Side-chain replacements in a nanobody against a bacterial MPN domain-containing protein

The target is an MPN domain-containing protein from Bacteria, possibly a single domain of it: MRGRMQEHFFALLLDGRHALRGERLVSVGTLGQSLVHPREVFGPAVRESAAAVIVAHNHPSGDPTPSPQDVEVTRRLLEVSHVVGIPLLDHVVTSDDAWVSMRERVPGLEFGGAT

The starting nanobody (VHH), numbered sequentially along its chain, is: QVQLVESGGGLVQAGGSLRLSCAASGRTDRLLTIGWFRQAPGKEREIVGAINIRIGTTYYADSVRGRVTISRDYAQNTVYLQMNSLKPEDTAVYYCAATSRFPFNYENAAGEFDYWGQGTQVTVSS

The predicted pose of the binder on its target:
């Protein structure tokens, strides 16, 4: 029996000093499937009075390179972040021993919190 | 309040290995990052590496890359710094530090760490 690989998508809710206020597991999915809806990120952020959010997910493959779907999900989250007024600071893609910051590595995404 | 206690320091021969431990206690539920720093006599404190305990990412300074590994024991709330192929220039006081903040730049991250241990001496003889 082959082992199964699952992506876990998290939201880290931060206060005004970027200190951790709370953590939410947003989804658990199969490879290549997006199960992230902005309400699952920003609903808790609004209820918890978060000043900012960081999201992260893993690639079980071991390659933390953001997929086109990861970029599209991030673009949607950024749109909602602007509407609700809670900056999305980064989307970090991880693997066992590596990670990629989409803020640093993906042009055209306008993350908040730069001061 | 968070308390950090380092252990595992000592005298070791060049080429040897040593494992440092950082035990965290108190209000640890909000911690996001644990880092290892060191300070040799007459030098500025420098980062050795760090682990984000929520996401699992790690960072290693160039001076130690390939020779150190940071890991975590979730059951004991302990972070380890495994150091191999030790050199006399690794002689320093090693500090564990912790923060609830997300550090965007590890090169300047010392100011982001709110909690510090007392340090443990590592001496590497030739």
């Amino acid at each position: 029996m082959r082992g199964r690989m699952q992506e876990h998508f998290f939201a880290l809710l931060l206060d005004g000093r970027h200190a951790l206020r709370g953590e939410r597991l947003v989804s658990v999915g199969t490879l290549g499937q997006s199960l992230v809806h902005p309400r699952e990120v920003f609903g808790p952020a609004v209820r918890e009075s978060a000043a900012a959010v960081i999201v992260a997910h893993n690639h079980p493959s071991g390659d933390p390179t953001p997929s086109p779907q990861d970029v599209e999900v991030t673009r949607r989250l950024l749109e909602v972040s602007h509407v609700v007024g809670i900056p999305l600071l980064d989307h970090v893609v991880t693997s066992d021993d590596a990670w990629v910051s989409m803020r640093e590595r993906v042009p055209g995404l306008e993350f908040g919190g730069a001061t | 309040q968070v308390q950090l206690v380092e252990s595992g320091g000592g005298l070791v021969q060049a080429g040897g290995s040593l494992r440092l431990s950082c035990a965290a206690s108190g209000r640890t539920d909000r911690l996001l990052t644990i880092g290892w720093f060191r300070q040799a006599p007459g030098k500025e404190r420098e980062i050795v590496g760090a682990i984000n305990i929520r996401i699992g990412t790690t960072y290693y300074a160039d001076s130690v890359r390939g020779r150190v590994t940071i890991s975590r024991d979730y059951a004991q709330n302990t972070v380890y710094l495994q150091m191999n192929s030790l050199k006399p220039e690794d002689t320093a006081v090693y500090y564990c530090a912790a923060t609830s903040r997300f550090p965007f730049n590890y090169e300047n991250a010392a100011g982001e760490f709110d909690y510090w241990g007392q340090g443990t001496q590592v001496t590497v003889s030739s």

All structures and outcomes here are computed predictions, not experimental measurements.

What happens when R54L puts leucine in place of arginine in the binder's CDR2?

Result: The replacement is predicted to be deleterious. Arg54 rests against target Leu20 and forms a salt bridge with target Glu23. The variant cannot be placed reliably on the target, so its contacts are unknown, but leucine cannot pair with a carboxylate, and the missing charge is a likely cause. The starting design remains the template, the best design so far, on which each step builds.

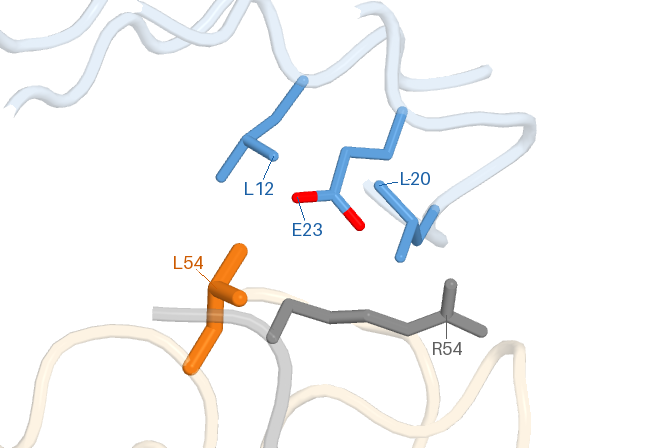
R54L is shown with target Leu12, Leu20 and Glu23, with the old side chain in gray, the new one in orange and target residues in blue. Here and below, any dashes link polar atoms that lie close in one sampled model; the text counts only contacts that most of the models share.

How does the binder respond to L32D in CDR1?

Result: The modelled interaction gets weaker, and Leu32 stays. This leucine makes a hydrophobic contact with target Leu20, and with aspartate no dependable binding arrangement emerges. A carboxylate probably pays to shed its water beside a leucine and gains little in return.

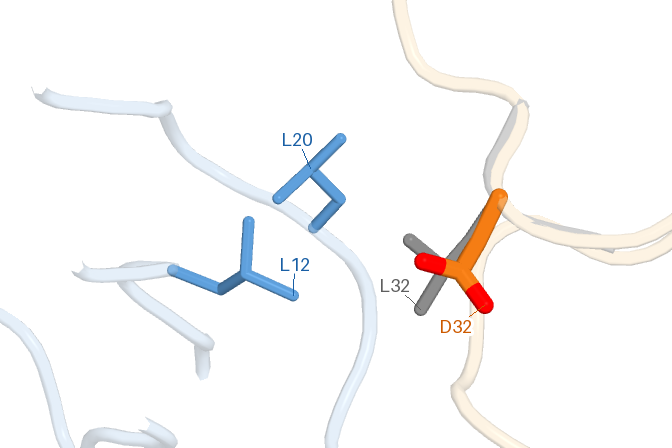
L32D, laid onto the earlier design's pose, is shown with target Leu12 and Leu20.

What is the effect of I55E in CDR2?

Result: It is predicted to be strongly deleterious and is dropped. Binder Ile55 lies against Leu12 and Ala56, nonpolar residues on the target's strands. The position of the glutamate variant is uncertain, but the chemistry suggests that this surface has no good way to accommodate a charge.

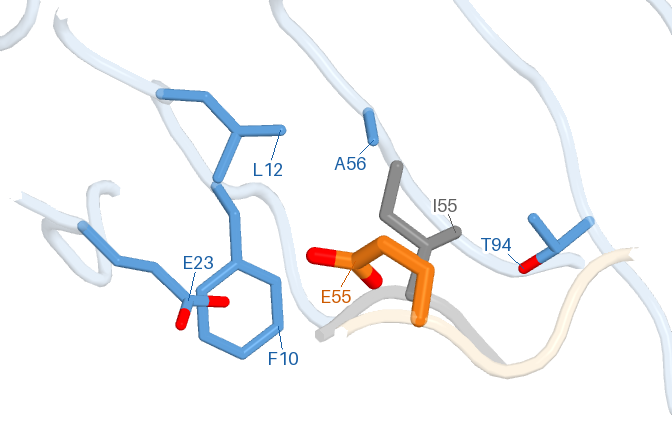
I55E is shown with target Phe10, Leu12, Glu23, Ala56 and Thr94.

What does F104W, which enlarges an aromatic side chain in CDR3, do?

Result: The predicted effect is neutral. Binder Phe104 contacts target His18 and Leu89. Tryptophan keeps both, hydrogen-bonds to His18 and also reaches Arg103 on a target helix. There appears to be room for the larger ring, yet the added contacts bring no clear benefit, and the template keeps Phe104.

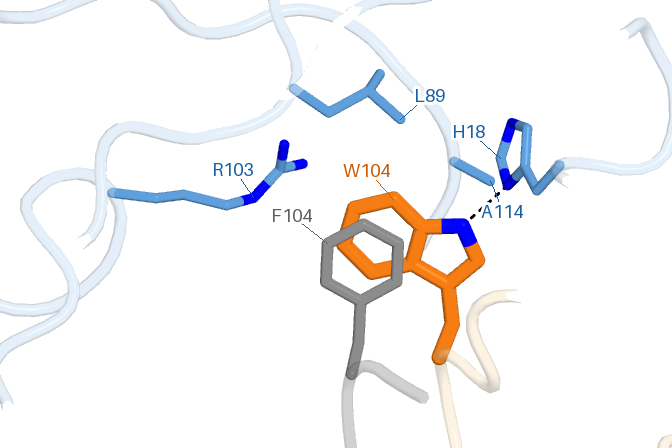
F104W is shown with target His18, Leu89, Arg103 and Ala114.

How does R101P in CDR3 fare?

Result: The modelled interaction weakens, so proline is not adopted. Binder Arg101 lies along the target loop at Arg17, His18 and Ala19, despite the nearby positive charge of Arg17. The variant has no well-defined placement. Proline removes that possible repulsion, but it also removes a long side chain and constrains the backbone, and either could outweigh the relief.

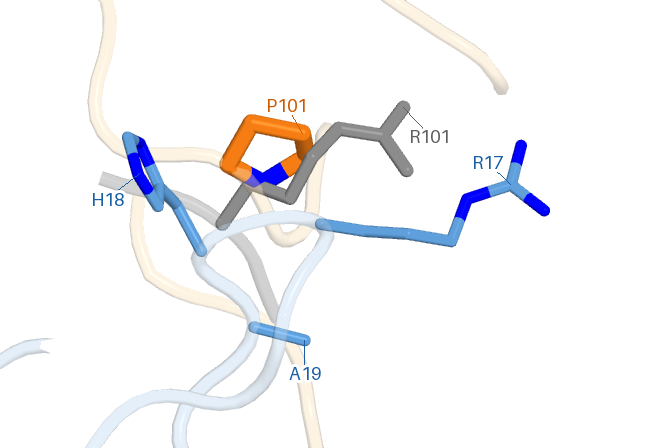
R101P is shown with target Arg17, His18 and Ala19.

What follows from I55D in CDR2?

Result: The modelled interaction gets much weaker, and Ile55 is retained. Isoleucine's packing against target Leu12 and Ala56 gives way to a complex that cannot be modelled with confidence. Aspartate is shorter than glutamate but fares similarly, which points to the character of the side chain more than its length.

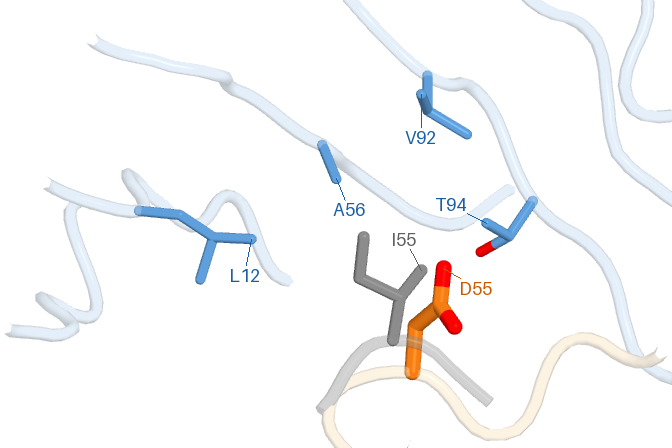
I55D, laid onto the earlier design's pose, is shown with target Leu12, Ala56, Val92 and Thr94.

What comes of F102Y, which adds a hydroxyl to a CDR3 ring?

Result: This replacement is predicted to be beneficial, and Tyr102 enters the template. Like phenylalanine, tyrosine sits against target Ile54 and makes a backbone-to-backbone hydrogen bond with target His18. The ring's role is preserved, but since these contacts are the same before and after, they do not explain the gain.

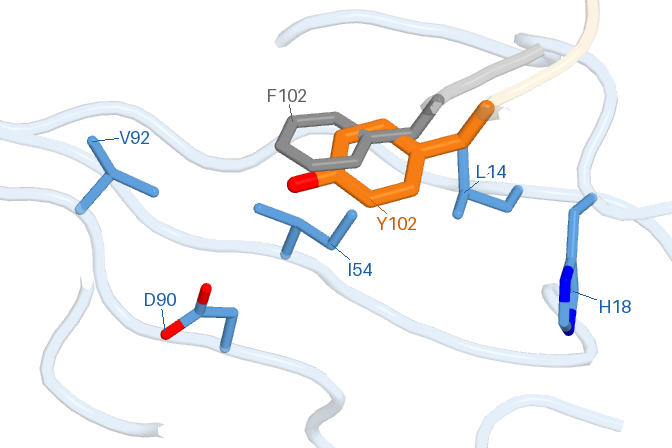
F102Y is shown with target Leu14, His18, Ile54, Asp90 and Val92.

With Tyr102 in place, what does R30N in CDR1 do?

Result: It is predicted to be neutral and is not carried forward. In this template, binder Arg30 hydrogen-bonds to the backbone of target Arg21, whereas asparagine only grazes target Leu20. Giving up the bond costs little, which suggests that it is peripheral to the interface.

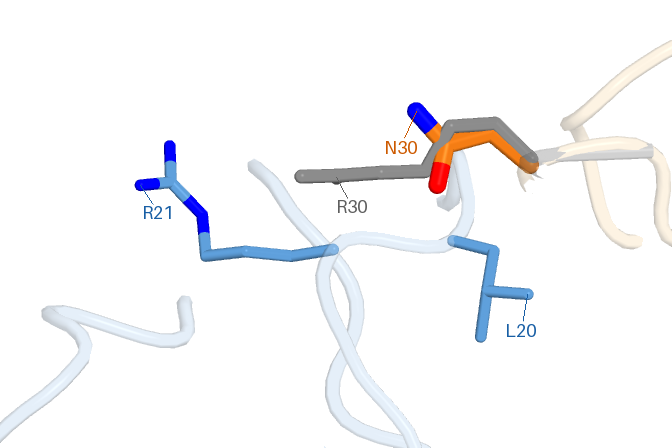
R30N is shown with target Leu20 and Arg21.

How does the model respond to I55V in CDR2?

Result: The interaction gets weaker, though less severely than with the acidic replacements, and the template is unchanged. Binder Ile55 here touches target Leu12, Ala56 and Val92. Valine, a carbon smaller, keeps Ala56 and Val92 but misses Leu12, and binder Leu32 also loses contact with target Leu20. Being hydrophobic seems insufficient if the side chain does not fill the space.

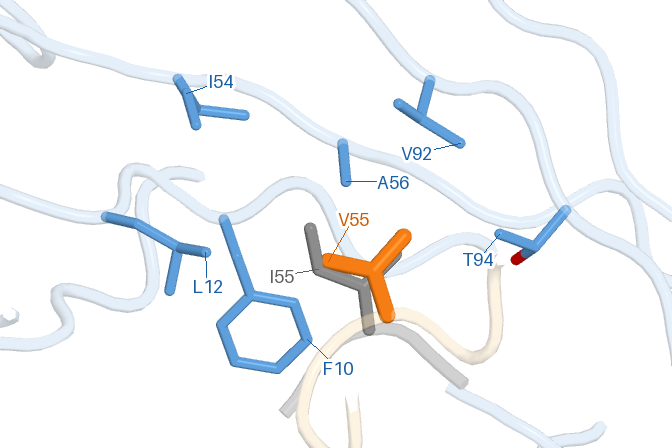
I55V is shown with target Phe10, Leu12, Ile54, Ala56, Val92 and Thr94.

What is the outcome of R101T in CDR3?

Result: Threonine is predicted to be deleterious, so Arg101 stays. Arginine packs along target Arg17, His18 and Ala19, while threonine only brushes them. Because threonine does not constrain the backbone as proline does, the loss of a long side chain is the simpler explanation for both results.

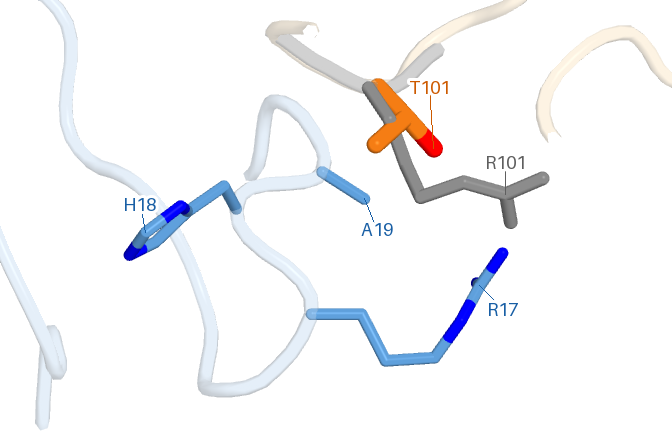
R101T is shown with target Arg17, His18 and Ala19.

What happens with P103L in CDR3?

Result: The modelled interaction gets much stronger, and Leu103 joins Tyr102 in the template. Neither proline nor leucine at this binder position makes a persistent contact with the target, but other residues shift. Binder Tyr102 gains contact with target Leu14, while binder Arg54 loses target Leu12 and binder Phe104 loses target His18. The benefit is presumably indirect: removing proline's ring may let CDR3 settle into a better shape, although the contacts alone do not establish this.

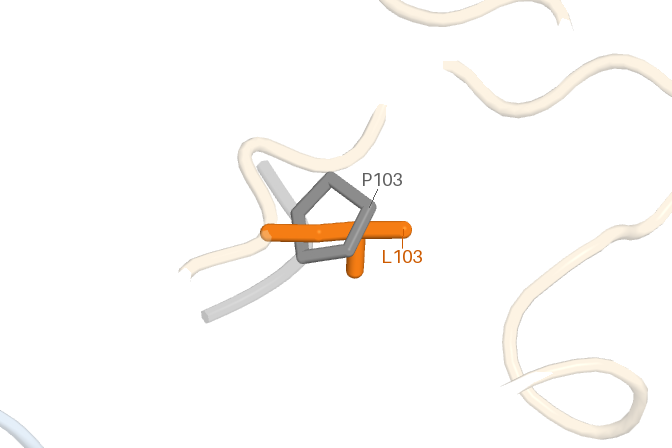
P103L is shown with no target residue close enough to be drawn.

In the template carrying Tyr102 and Leu103, what does F104Y in CDR3 do?

Result: It is predicted to be deleterious and is set aside. Binder Phe104 now rests on target Leu89 and Arg103. Tyrosine keeps Leu89 but exchanges Arg103 for His18, and binder Arg54 regains target Leu12. Size alone is an unlikely cause, since tryptophan was tolerated in an earlier template. The hydroxyl may sit poorly here and shift the ring, so what helps at position 102 need not help nearby.

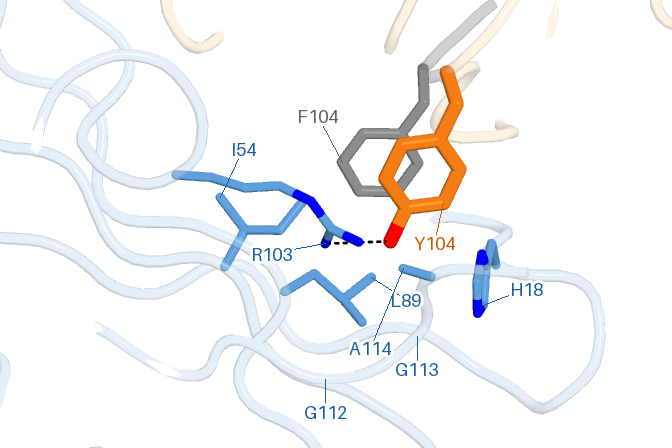
F104Y is shown with target His18, Ile54, Leu89, Arg103 and Gly112 to Ala114.

How does R54K in CDR2 compare with the template?

Result: The modelled interaction is essentially unchanged, and Arg54 is kept. Lysine preserves the salt bridge with target Glu23 and the contact with target Leu20, and also touches target Leu12. Set beside the leucine result, this suggests that the position needs a positive charge on a long side chain, which either basic residue can supply.

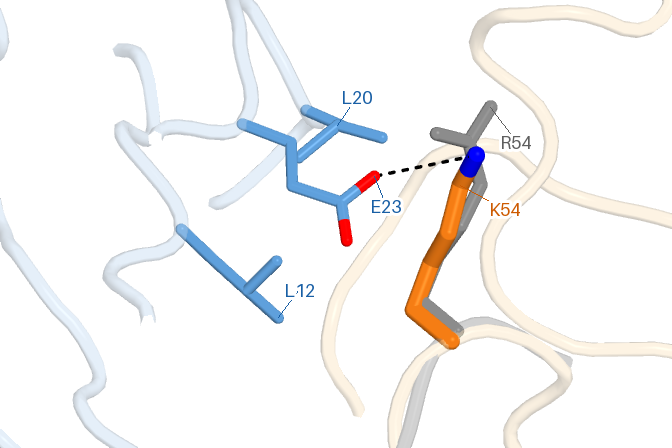
R54K is shown with target Leu12, Leu20 and Glu23.

What is the effect of D29N in CDR1?

Result: The prediction is neutral, leaving Asp29 in the template. Both aspartate and asparagine make only glancing contact with target Leu20. The residue lies at the fringe of the interface, where its charge appears to matter little.

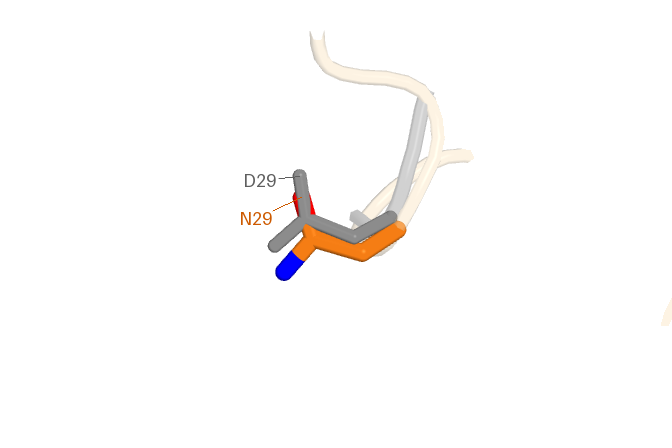
D29N is shown with no target residue close enough to be drawn.

What does R101N in CDR3 bring?

Result: The modelled interaction becomes weaker, and the replacement is discarded. In this template, binder Arg101 packs against target Arg17 and Ala19 and hydrogen-bonds to the backbone of Arg17, despite their like charges. Asparagine only skims Arg17, His18 and Ala19. Elsewhere, binder Arg30 gains a hydrogen bond to the backbone of target Arg21, and binder Ile55 loses target Leu12. As with proline and threonine, a short side chain seems unable to cover this loop.

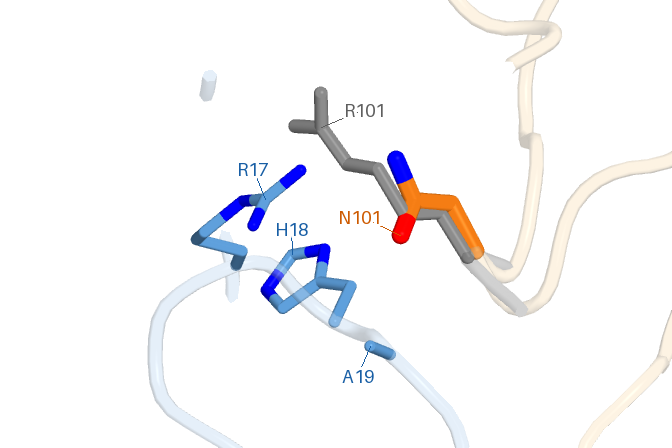
R101N is shown with target Arg17, His18 and Ala19.

How does T57R in CDR2 turn out?

Result: It is predicted to be neutral, so Thr57 remains. Threonine lies against target Trp99. Arginine keeps that contact and adds salt bridges with target Asp90 and Glu104, while binder Thr58 gains a hydrogen bond to Trp99. However, binder Tyr102 loses target Leu14. That loss, or the cost of stripping water from charged groups, may offset the new bonds.

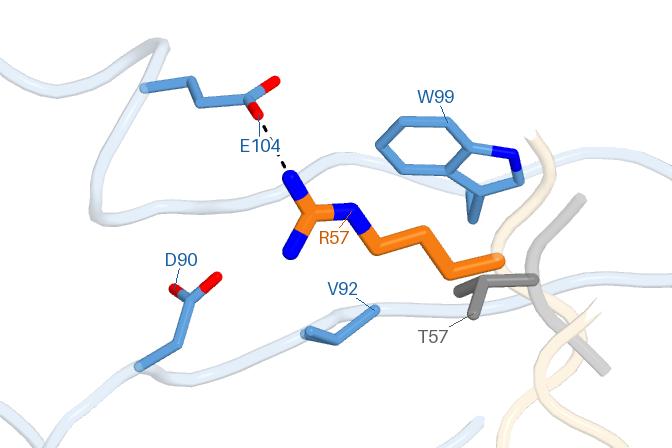
T57R is shown with target Asp90, Val92, Trp99 and Glu104.

What happens when I55N places an amide in CDR2?

Result: The step is predicted to be strongly deleterious, and the template keeps Ile55. Isoleucine's packing on target Leu12, Ala56 and Val92 is reduced to faint contact with Ala56, Val92 and Thr94. Asparagine is uncharged, so charge is probably not the whole problem with glutamate and aspartate. The patch appears to disfavor polar side chains more generally.

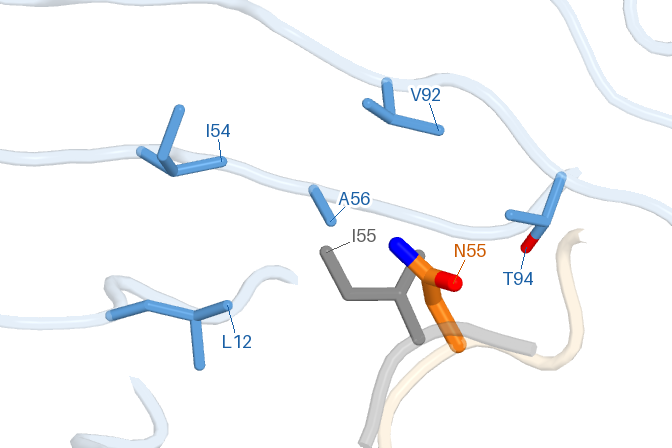
I55N is shown with target Leu12, Ile54, Ala56, Val92 and Thr94.

What is the outcome of S100W in CDR3?

Result: The modelled interaction gets far weaker, and Ser100 stays. Binder Ser100 makes a backbone-to-backbone hydrogen bond with target Leu20. Tryptophan rests on target Ala19 instead, the hydrogen bond disappears, and binder Arg101 loses its own contact with Ala19. The bulky ring probably holds the backbones apart, showing how a side chain can disrupt a bond it takes no part in.

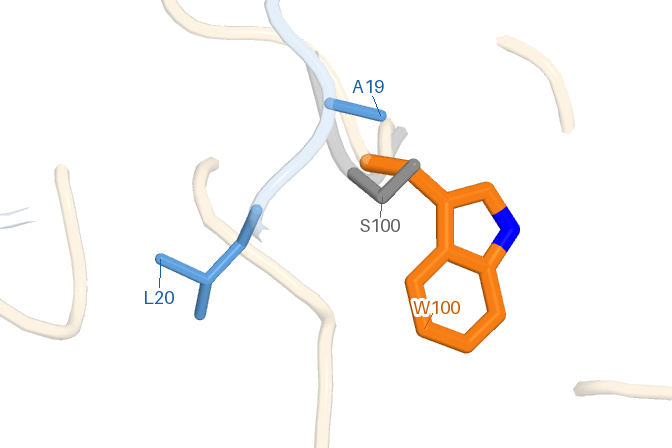
S100W is shown with target Ala19 and Leu20.

The best design overall carries F102Y and P103L. Its interface is modelled with confidence, and its predicted interaction is much stronger than that of the starting nanobody.

Its sequence is: QVQLVESGGGLVQAGGSLRLSCAASGRTDRLLTIGWFRQAPGKEREIVGAINIRIGTTYYADSVRGRVTISRDYAQNTVYLQMNSLKPEDTAVYYCAATSRYLFNYENAAGEFDYWGQGTQVTVSS

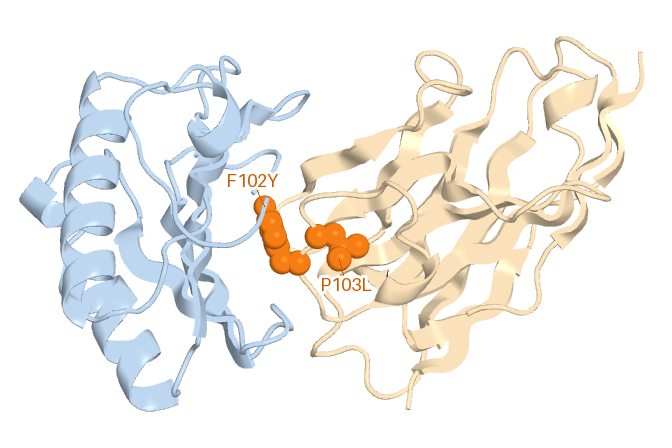
The whole final complex is shown with the target in pale blue, the binder in pale orange and the side chains that differ from the start as orange spheres.

For this target, the predictions favor a binder that pairs its CDR3 backbone with the target loop at His18 and Leu20 while covering the nonpolar surface of the strands. In CDR3, they favor small serine at position 100, where the backbones meet, and long arginine at 101, lying along target Arg17 and Ala19. Tyrosine is preferred at 102, against target Leu14 and Ile54, and leucine over proline at 103, probably for its effect on loop shape. Phenylalanine suits 104, beside target Leu89 and Arg103, and tryptophan was comparable in the starting design.

In CDR2, the predictions favor isoleucine at 55 to fill the patch formed by target Leu12, Ala56 and Val92, and arginine or lysine at 54 to pair with target Glu23. In CDR1, they favor leucine at 32 against target Leu20. Binder positions 29, 30 and 57 tolerate the replacements tried, without a predicted gain.

The changes predicted to weaken binding, and so to be avoided, are above all an acidic or polar residue at 55 and a bulky one at 100. Valine at 55, aspartate at 32, loss of the positive charge at 54, a short side chain at 101 and tyrosine at 104 are also disfavored.